Target, the DUF3783 domain-containing protein from Shuttleworthia (possibly one domain of it): MTRKLLLFCVDQDRLREIRRLAQRMDIEVVRIERPGYWQKLGYLAKMTGFTEESRVYMGAEFPEEMMLMVGFGSRDLDWFLAAWKETGLPPVRLKAMATQTNLQWSPVALFQELFEEDRQMRFGS

Starting nanobody, numbered sequentially along the chain: QVQLQESGGGLVQAGGSLRLSCAASGSIVRKMAMGWYRQAPGKEREQVAGIDIDGDTNYADSVKGRFTISRDNDTVYLQMNSLKPEDTAVYYCAARNPLYPRRGGGGAYWGQGTQVTVSS

Co-folded model of the target and the binder:
């Protein structure tokens, strides 16, 4: 499976920095624009079995960056996070691994979940 | 499977110090956010300190400047200085992989707790 980063609410300078890192590691970077924030994440990642949503998102931009890691194995994740740390770049605070479950979600749904969990600083199930 | 075991609790005089340790085993671990919680009798469990997978730390207002969380590979520490009777509680270590949201199947792991008692 091709490894991809889906990026949300990332400005051009930030995008260039992340692309430079990802390119060294053969990771595809896709910046998702606001009109796509109702689509399923699997559709945005260009995976088979996901249909396009006809609605166009017209709402506000997310209040901060978000990153979804698609097609990463455990070793890939370790390698990527270590490489990111070595660059000294600020981390993307709201990040997640793609799963069979969350690939059915929209960026709006993912953002709401990650943002709320980070704000509440929950460890509970 | 992740298992967490706290140690370092005990009885200490007000103004004293204790260092709690949380040893993690299993398939953890550099990829998990970890933290310390406490629960006094008759009260709800509260977060005391946390360290995320990026290394950023956070503290409850009641312990800022007195408590320090740190991590060394598979072990997380809580250095507790200037202890007060109000800090008396069972202290729990917890871990969560923040890359897997709870609604998407993620969850947390908890230790059994270690008693800290601060006498006046």
């Amino acid at each position: 499976m091709t490894r991809k980063l889906l990026l949300f609410c990332v400005d051009q300078d930030r995008l260039r920095e992340i692309r430079r890192l990802a390119q060294r590691m053969d990771i595809e970077v896709v910046r998702i624009e606001r009109p796509g924030y109702w689509q399923k994440l699997g559709y945005l990642a260009k995976m088979t079995g996901f249909t396009e949503e006809s609605r166009v998102y017209m709402g506000a931009e997310f209040p901060e960056e978000m990153m979804l890691m698609v097609g990463f194995g455990s070793r890939d994740l370790d390698w990527f996070l270590a490489a990111w740390k070595e660059t000294g770049l600020p981390p993307v605070r709201l990040k997640a691994m793609a799963t069979q479950t969350n690939l059915q979600w929209s960026p709006v749904a993912l953002f709401q979940e990650l943002f709320e969990e980070d704000r509440q600083m929950r460890f509970g199930s | 499977q992740v298992q967490l075991q706290e140690s370092g609790g005990g009885l200490v005089q007000a103004g004293g110090s204790l260092r709690l340790s949380c040893a993690a085993s299993g398939s953890i671990v550099r990829k998990m956010a970890m933290g310390w919680y406490r629960q006094a009798p008759g009260k709800e469990r509260e977060q005391v300190a946390g360290i995320d997978i990026d290394g950023d730390t956070n503290y409850a207002d009641s312990v800022k400047g007195r408590f320090t969380i740190s991590r060394d590979n598979d072990t997380v520490y809580l250095q507790m200085n200037s202890l007060k009777p109000e800090d008396t509680a069972v202290y729990y270590c917890a871990a969560r992989n923040p890359l897997y949201p709870r609604r998407g199947g993620g969850g947390a792991y908890w230790g059994q707790g270690t008693q800290v008692t601060v006498s006046s």

All structures and effects described here were predicted by computation, not measured.

## Mutant 1: N58Q+L99R

In the starting nanobody, the first baseline, CDR2 residue N58 only grazed target M121. L99 in CDR3 lay against target L77, K95, A96 and M97 and formed a backbone hydrogen bond with M97. The N58Q+L99R variant was predicted to lose much of its affinity, and no reliable pose emerged. Arginine probably suited this largely nonpolar site beside a lysine poorly, although N58Q may have contributed.

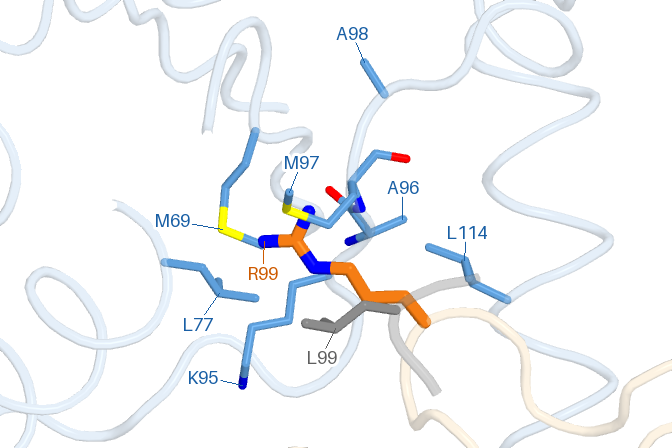
L99R overlaid on the baseline pose near target L77, K95, A96 and M97, with the old side chain gray, the new one orange and target residues blue. Here and below, any dashes link polar atoms that lie close in one sampled model; a bond that most other predictions lack is treated as absent in the text.

## Mutant 2: A33L+G104Y

A33 in CDR1 had no consistent target contact, and G104 in CDR3 brushed target T101 and W105. With A33L+G104Y, the modelled complex seemed far more loosely bound. Its pose was uncertain, so contacts offered no explanation; either larger side chain may have lacked room.

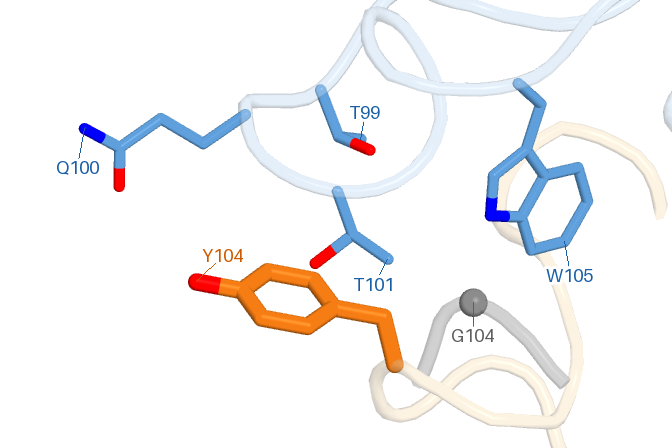
G104Y near target T99, Q100, T101 and W105.

## Mutant 3: L99A

This substitution alone shortened the CDR3 leucine that rested on target L77 and the K95–M97 strand. The predicted outcome was a loss of affinity, with no dependable pose. Alanine can still form backbone hydrogen bonds, so the loss suggested that leucine's nonpolar bulk helped seat the loop.

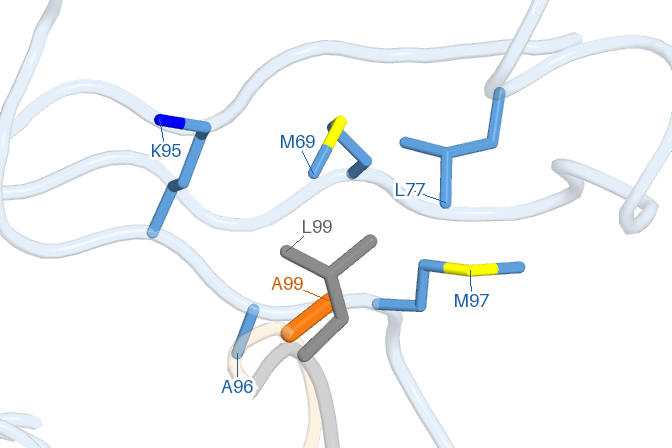
L99A near target M69, L77, K95, A96 and M97.

## Mutant 4: K31F+N58Y

K31 in CDR1 hydrogen-bonded to target S74 and formed a salt bridge with D78, while N58 scarcely reached target M121. The K31F+N58Y variant was predicted to gain affinity and became the baseline. F31 packed against target helix residues L77, D78 and L81, and Y58 both packed against and hydrogen-bonded to target R122. Nanobody A33 also met target M121, and framework Q47 engaged target G124. The added aromatic packing apparently outweighed the lost salt bridge, though neither substitution could be credited alone.

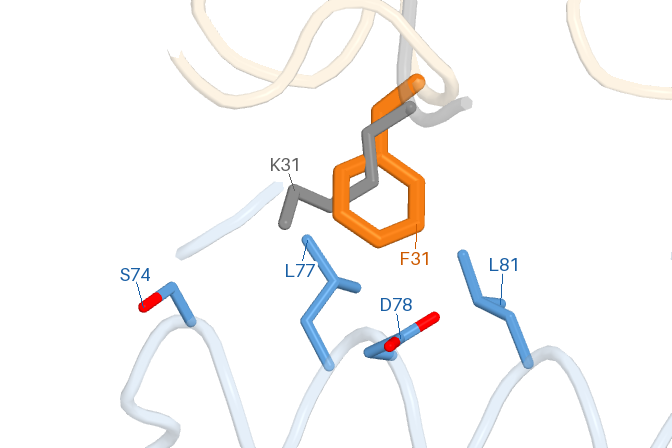
K31F near target S74, L77, D78 and L81.

## Mutant 5: D52Q+P98Q+R102T

D52 in CDR2 formed a salt bridge with target R122. In CDR3, P98 lightly touched target K95 and L114, and R102 hydrogen-bonded to target E117 and Q120. With D52Q+P98Q+R102T, the modelled complex seemed more loosely bound. The pose shifted: Q52 hydrogen-bonded to target D118, while Q98 and T102 made only marginal contacts. Nanobody R96 lost its salt bridge to target E117, and F31 left target L81. Reduced charge pairing may have contributed.

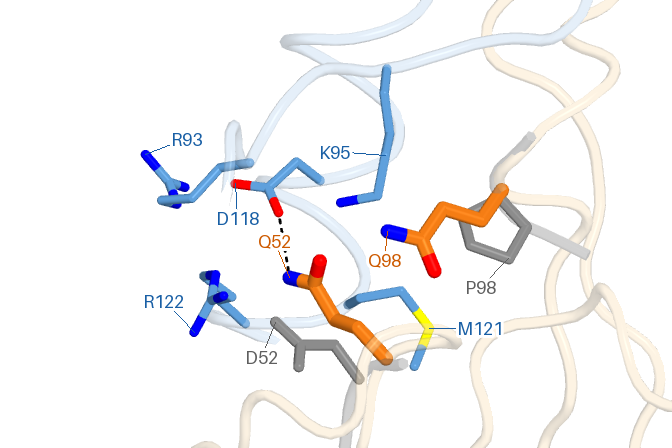
P98Q and D52Q near target R93, K95, D118, M121 and R122.

## Mutant 6: Y58N+R96Y

Y58 engaged target R122, and R96 in CDR3 packed against target E117 and formed a salt bridge with it. The prediction for Y58N+R96Y was a loss of affinity, and the nanobody could not be placed confidently. Removing both a broad packing surface and a complementary charge was a plausible cause.

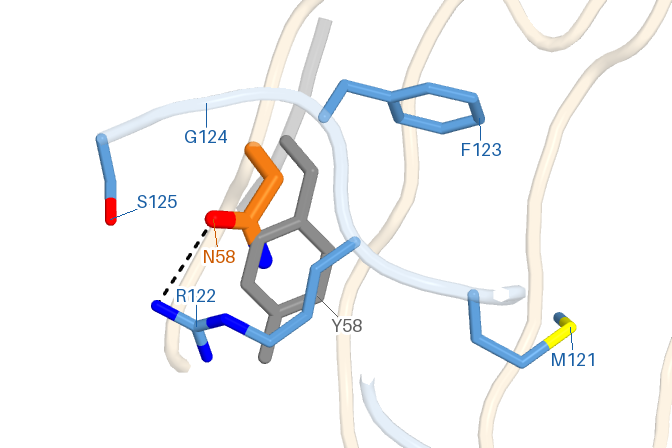
Y58N near target M121, R122 and F123.

## Mutant 7: Y58R+R102H

These substitutions replaced the CDR2 tyrosine on target R122 and the CDR3 arginine bonded to target E117 and Q120. The variant was predicted to roughly keep the baseline's affinity and was not carried forward. R58 still packed against target R122, despite the nearby positive charges of R122 and R93, while H102 only skimmed target W105 and E113. Nanobody R96 gained contacts with target Q120 and M121, perhaps offsetting the losses.

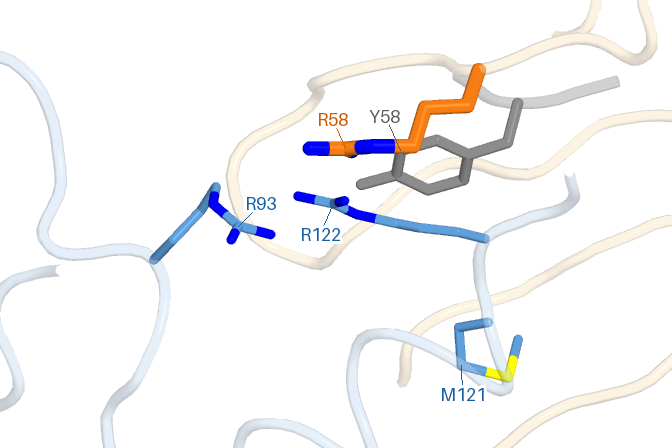
Y58R near target R93, M121 and R122.

## Mutant 8: I53Y+Y58W

In CDR2, I53 lay against target K95, and Y58 against target R122. With I53Y+Y58W, the modelled complex seemed less tightly bound. Y53 contacted target L81 instead of K95. W58 packed against target M121 and R122 and hydrogen-bonded to the M121 backbone, in place of tyrosine's bond to R122. The new contacts did not clearly explain the decline, though the larger rings may have fitted less well.

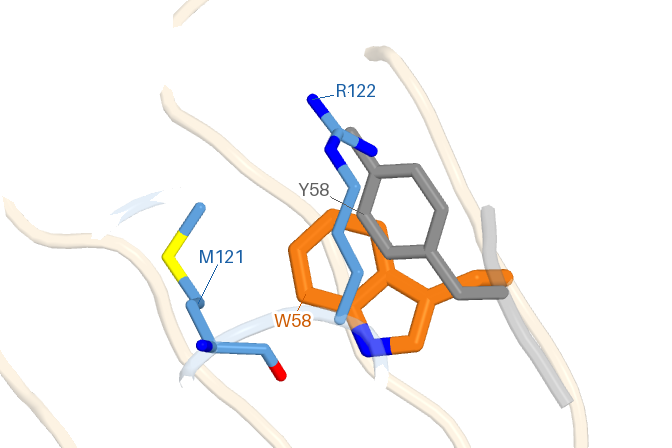
Y58W near target M121 and R122.

## Mutant 9: F31E

F31 in CDR1 covered target L77, D78 and L81. The predicted outcome of F31E was a large loss of affinity, with no reliable pose. Glutamate probably sacrificed packing on the leucines while repelling D78. This fitted the earlier models, in which lysine paired with that aspartate and phenylalanine lay across it.

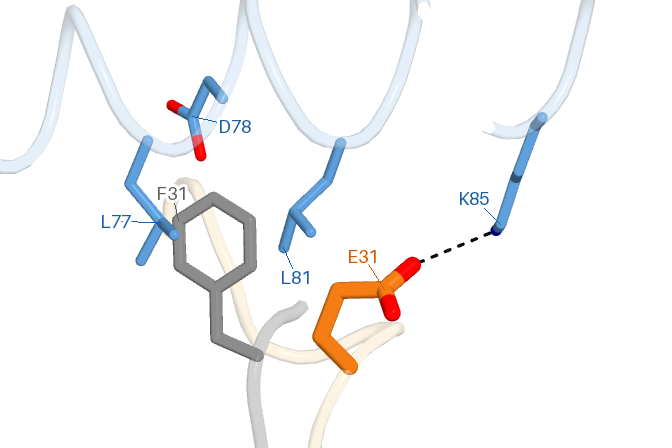
F31E near target L77, D78, L81 and K85.

## Mutant 10: R30K+I53Y

R30 in CDR1 formed a salt bridge with target D78, and I53 contacted target K95. The R30K+I53Y variant was predicted to lose affinity sharply, and its pose was unresolved. Lysine preserved the charge, and I53Y had now appeared in two mutants predicted to bind more weakly. The tyrosine was therefore the likelier cause, although it was not tested alone.

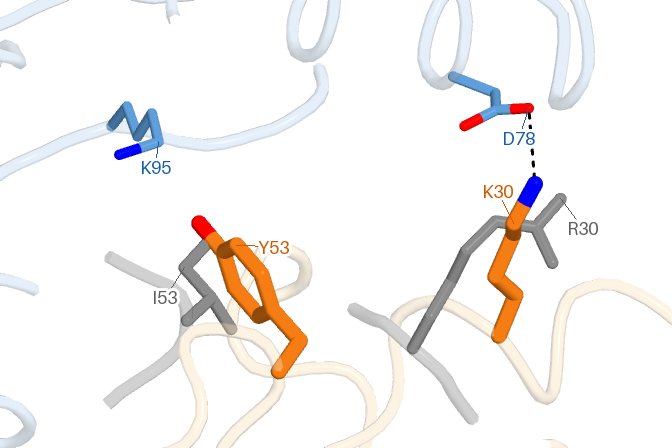
I53Y and R30K near target D78 and K95.

## Mutant 11: G106S

G106, in a glycine-rich stretch of CDR3, made no persistent target contact. With G106S, the modelled complex seemed far more tightly bound, and this mutant became the baseline. S106 made no persistent contact either. Nanobody R96 gained target M121, and P101 took over target A96 from L99, but other contacts were lost, and these small exchanges did not explain the gain. Serine may have restricted the flexible loop to a more suitable shape.

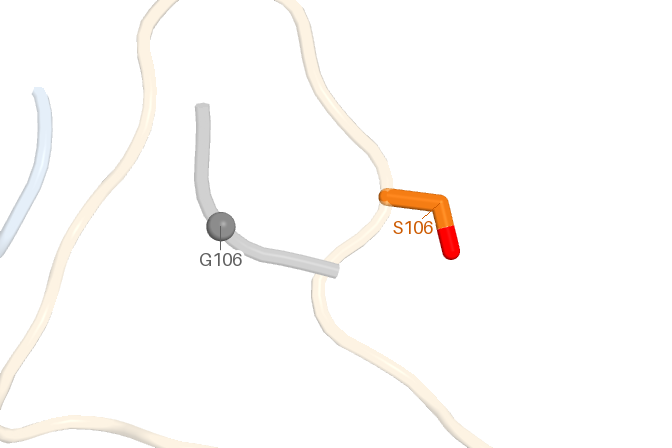
G106S with the earlier nanobody overlaid on the new pose, where no target residue was close enough to draw.

## Mutant 12: P98L+R102K

In the new baseline, CDR3 residue P98 rested on target M121, and R102 only brushed target W105 and E113. The prediction for P98L+R102K was a gain of affinity, and both substitutions were carried forward. L98 spanned target E117 and M121, while K102 remained peripheral. Nanobody S106 gained a backbone hydrogen bond to target E117, although R96 lost its salt bridge there and L99 left target L77. Leucine's longer reach along the helix was a plausible, though unisolated, source of the gain.

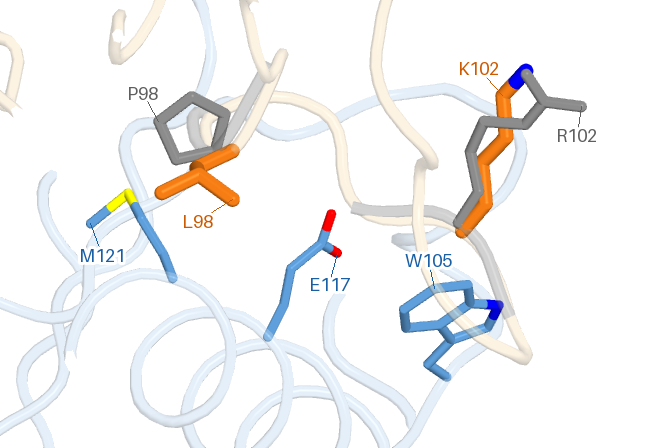
P98L and R102K near target W105, E117 and M121.

## Mutant 13: Y58D+R96G+L99I

Y58 packed against target M121 and R122, R96 against target M121, and L99 against target K95, with its backbone bonded to M97. The Y58D+R96G+L99I variant was predicted to lose a great deal of affinity. The pose shifted, leaving D58 and G96 with only glancing contacts and pulling F31 off target S74, L77 and D78. I99 kept the backbone bond and packed against target L77, A96 and M97, so lost packing around M121 seemed the likelier cause.

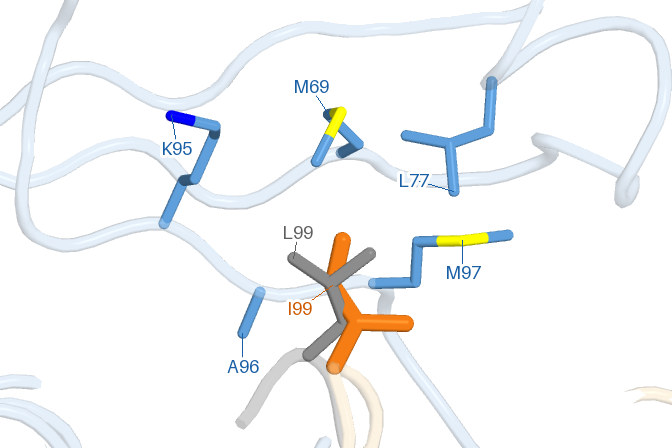
L99I near target M69, L77, K95, A96 and M97.

## Mutant 14: R30K+G35F+G50A

R30 paired with target D78, whereas G35 in CDR1 and G50 in CDR2 had no consistent target contacts. With R30K+G35F+G50A, the modelled complex seemed more tightly bound, and it became the baseline. K30 kept the salt bridge, and F35, A50 and D52 all packed against target M121. Nanobody R96 regained its bridge to target E117, while D52 and D56 lost theirs to target R122. Enclosing the nonpolar methionine probably outweighed those losses.

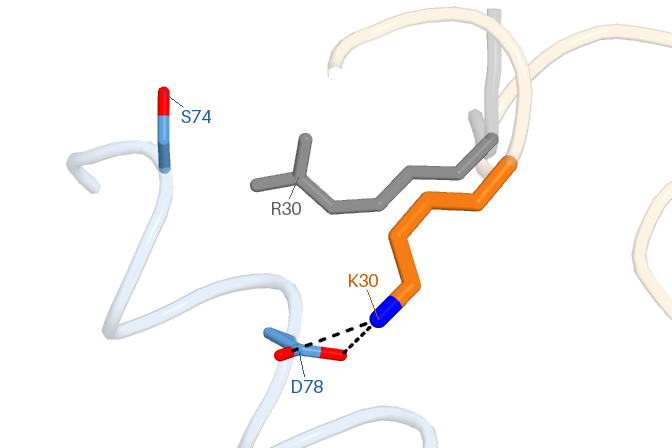
R30K near target S74 and D78.

## Mutant 15: F35S+D54T

F35 lay against target M121. D54 in CDR2 contacted target loop residue P91 and formed a salt bridge with K95. The predicted outcome of F35S+D54T was a loss of affinity. S35 had no steady contact, and T54 retained only P91. Nanobody A50 and Y58 also left target M121, and R96 lost its bridge to target E117. Both the opened methionine pocket and the missing charge pairs may have mattered.

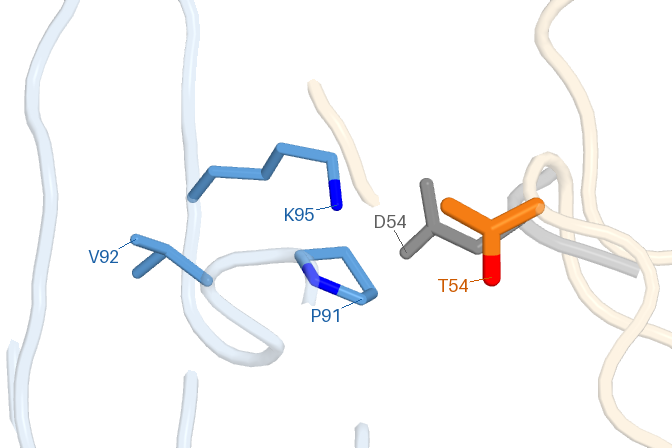
D54T near target P91, V92 and K95.

## Overall result

Mutant 14 was the best design, carrying R30K+K31F+G35F+G50A+N58Y+P98L+R102K+G106S. Its interface was modelled with confidence, and its predicted binding was far stronger than that of the starting nanobody.

Final sequence: QVQLQESGGGLVQAGGSLRLSCAASGSIVKFMAMFWYRQAPGKEREQVAAIDIDGDTYYADSVKGRFTISRDNDTVYLQMNSLKPEDTAVYYCAARNLLYPKRGGSGAYWGQGTQVTVSS

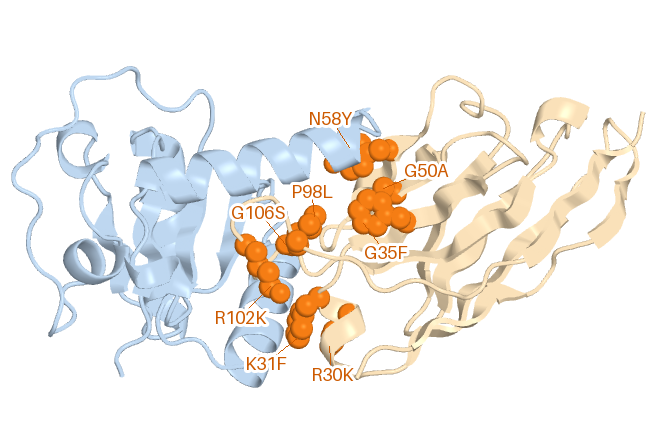
The final complex, with the target pale blue, the nanobody pale orange and side chains that differ from the start shown as orange spheres.

The predictions favored enclosing target M121 with nonpolar surface, supplied by nanobody F35, A50, Y58 and L98. They also favored an aromatic residue at nanobody position 31, over target L77 and L81, and leucine at 99, with its backbone bonded to target M97. Nanobody Y100, P101 and R103 extended this packing toward target T99, L114 and W105 but were never varied.

The favored charges were positive at nanobody positions 30 and 96, facing target D78 and E117, and negative at 54, facing target K95. Serine was strongly preferred to glycine at 106 and ultimately hydrogen-bonded to target E117, while position 102 appeared more tolerant.

The clearest substitutions to avoid in the nanobody were glutamate at 31 and alanine at 99. Evidence from combined substitutions also argued against arginine at 99, tyrosine at 53, the A33L+G104Y pair, and small polar residues at 35 or 58.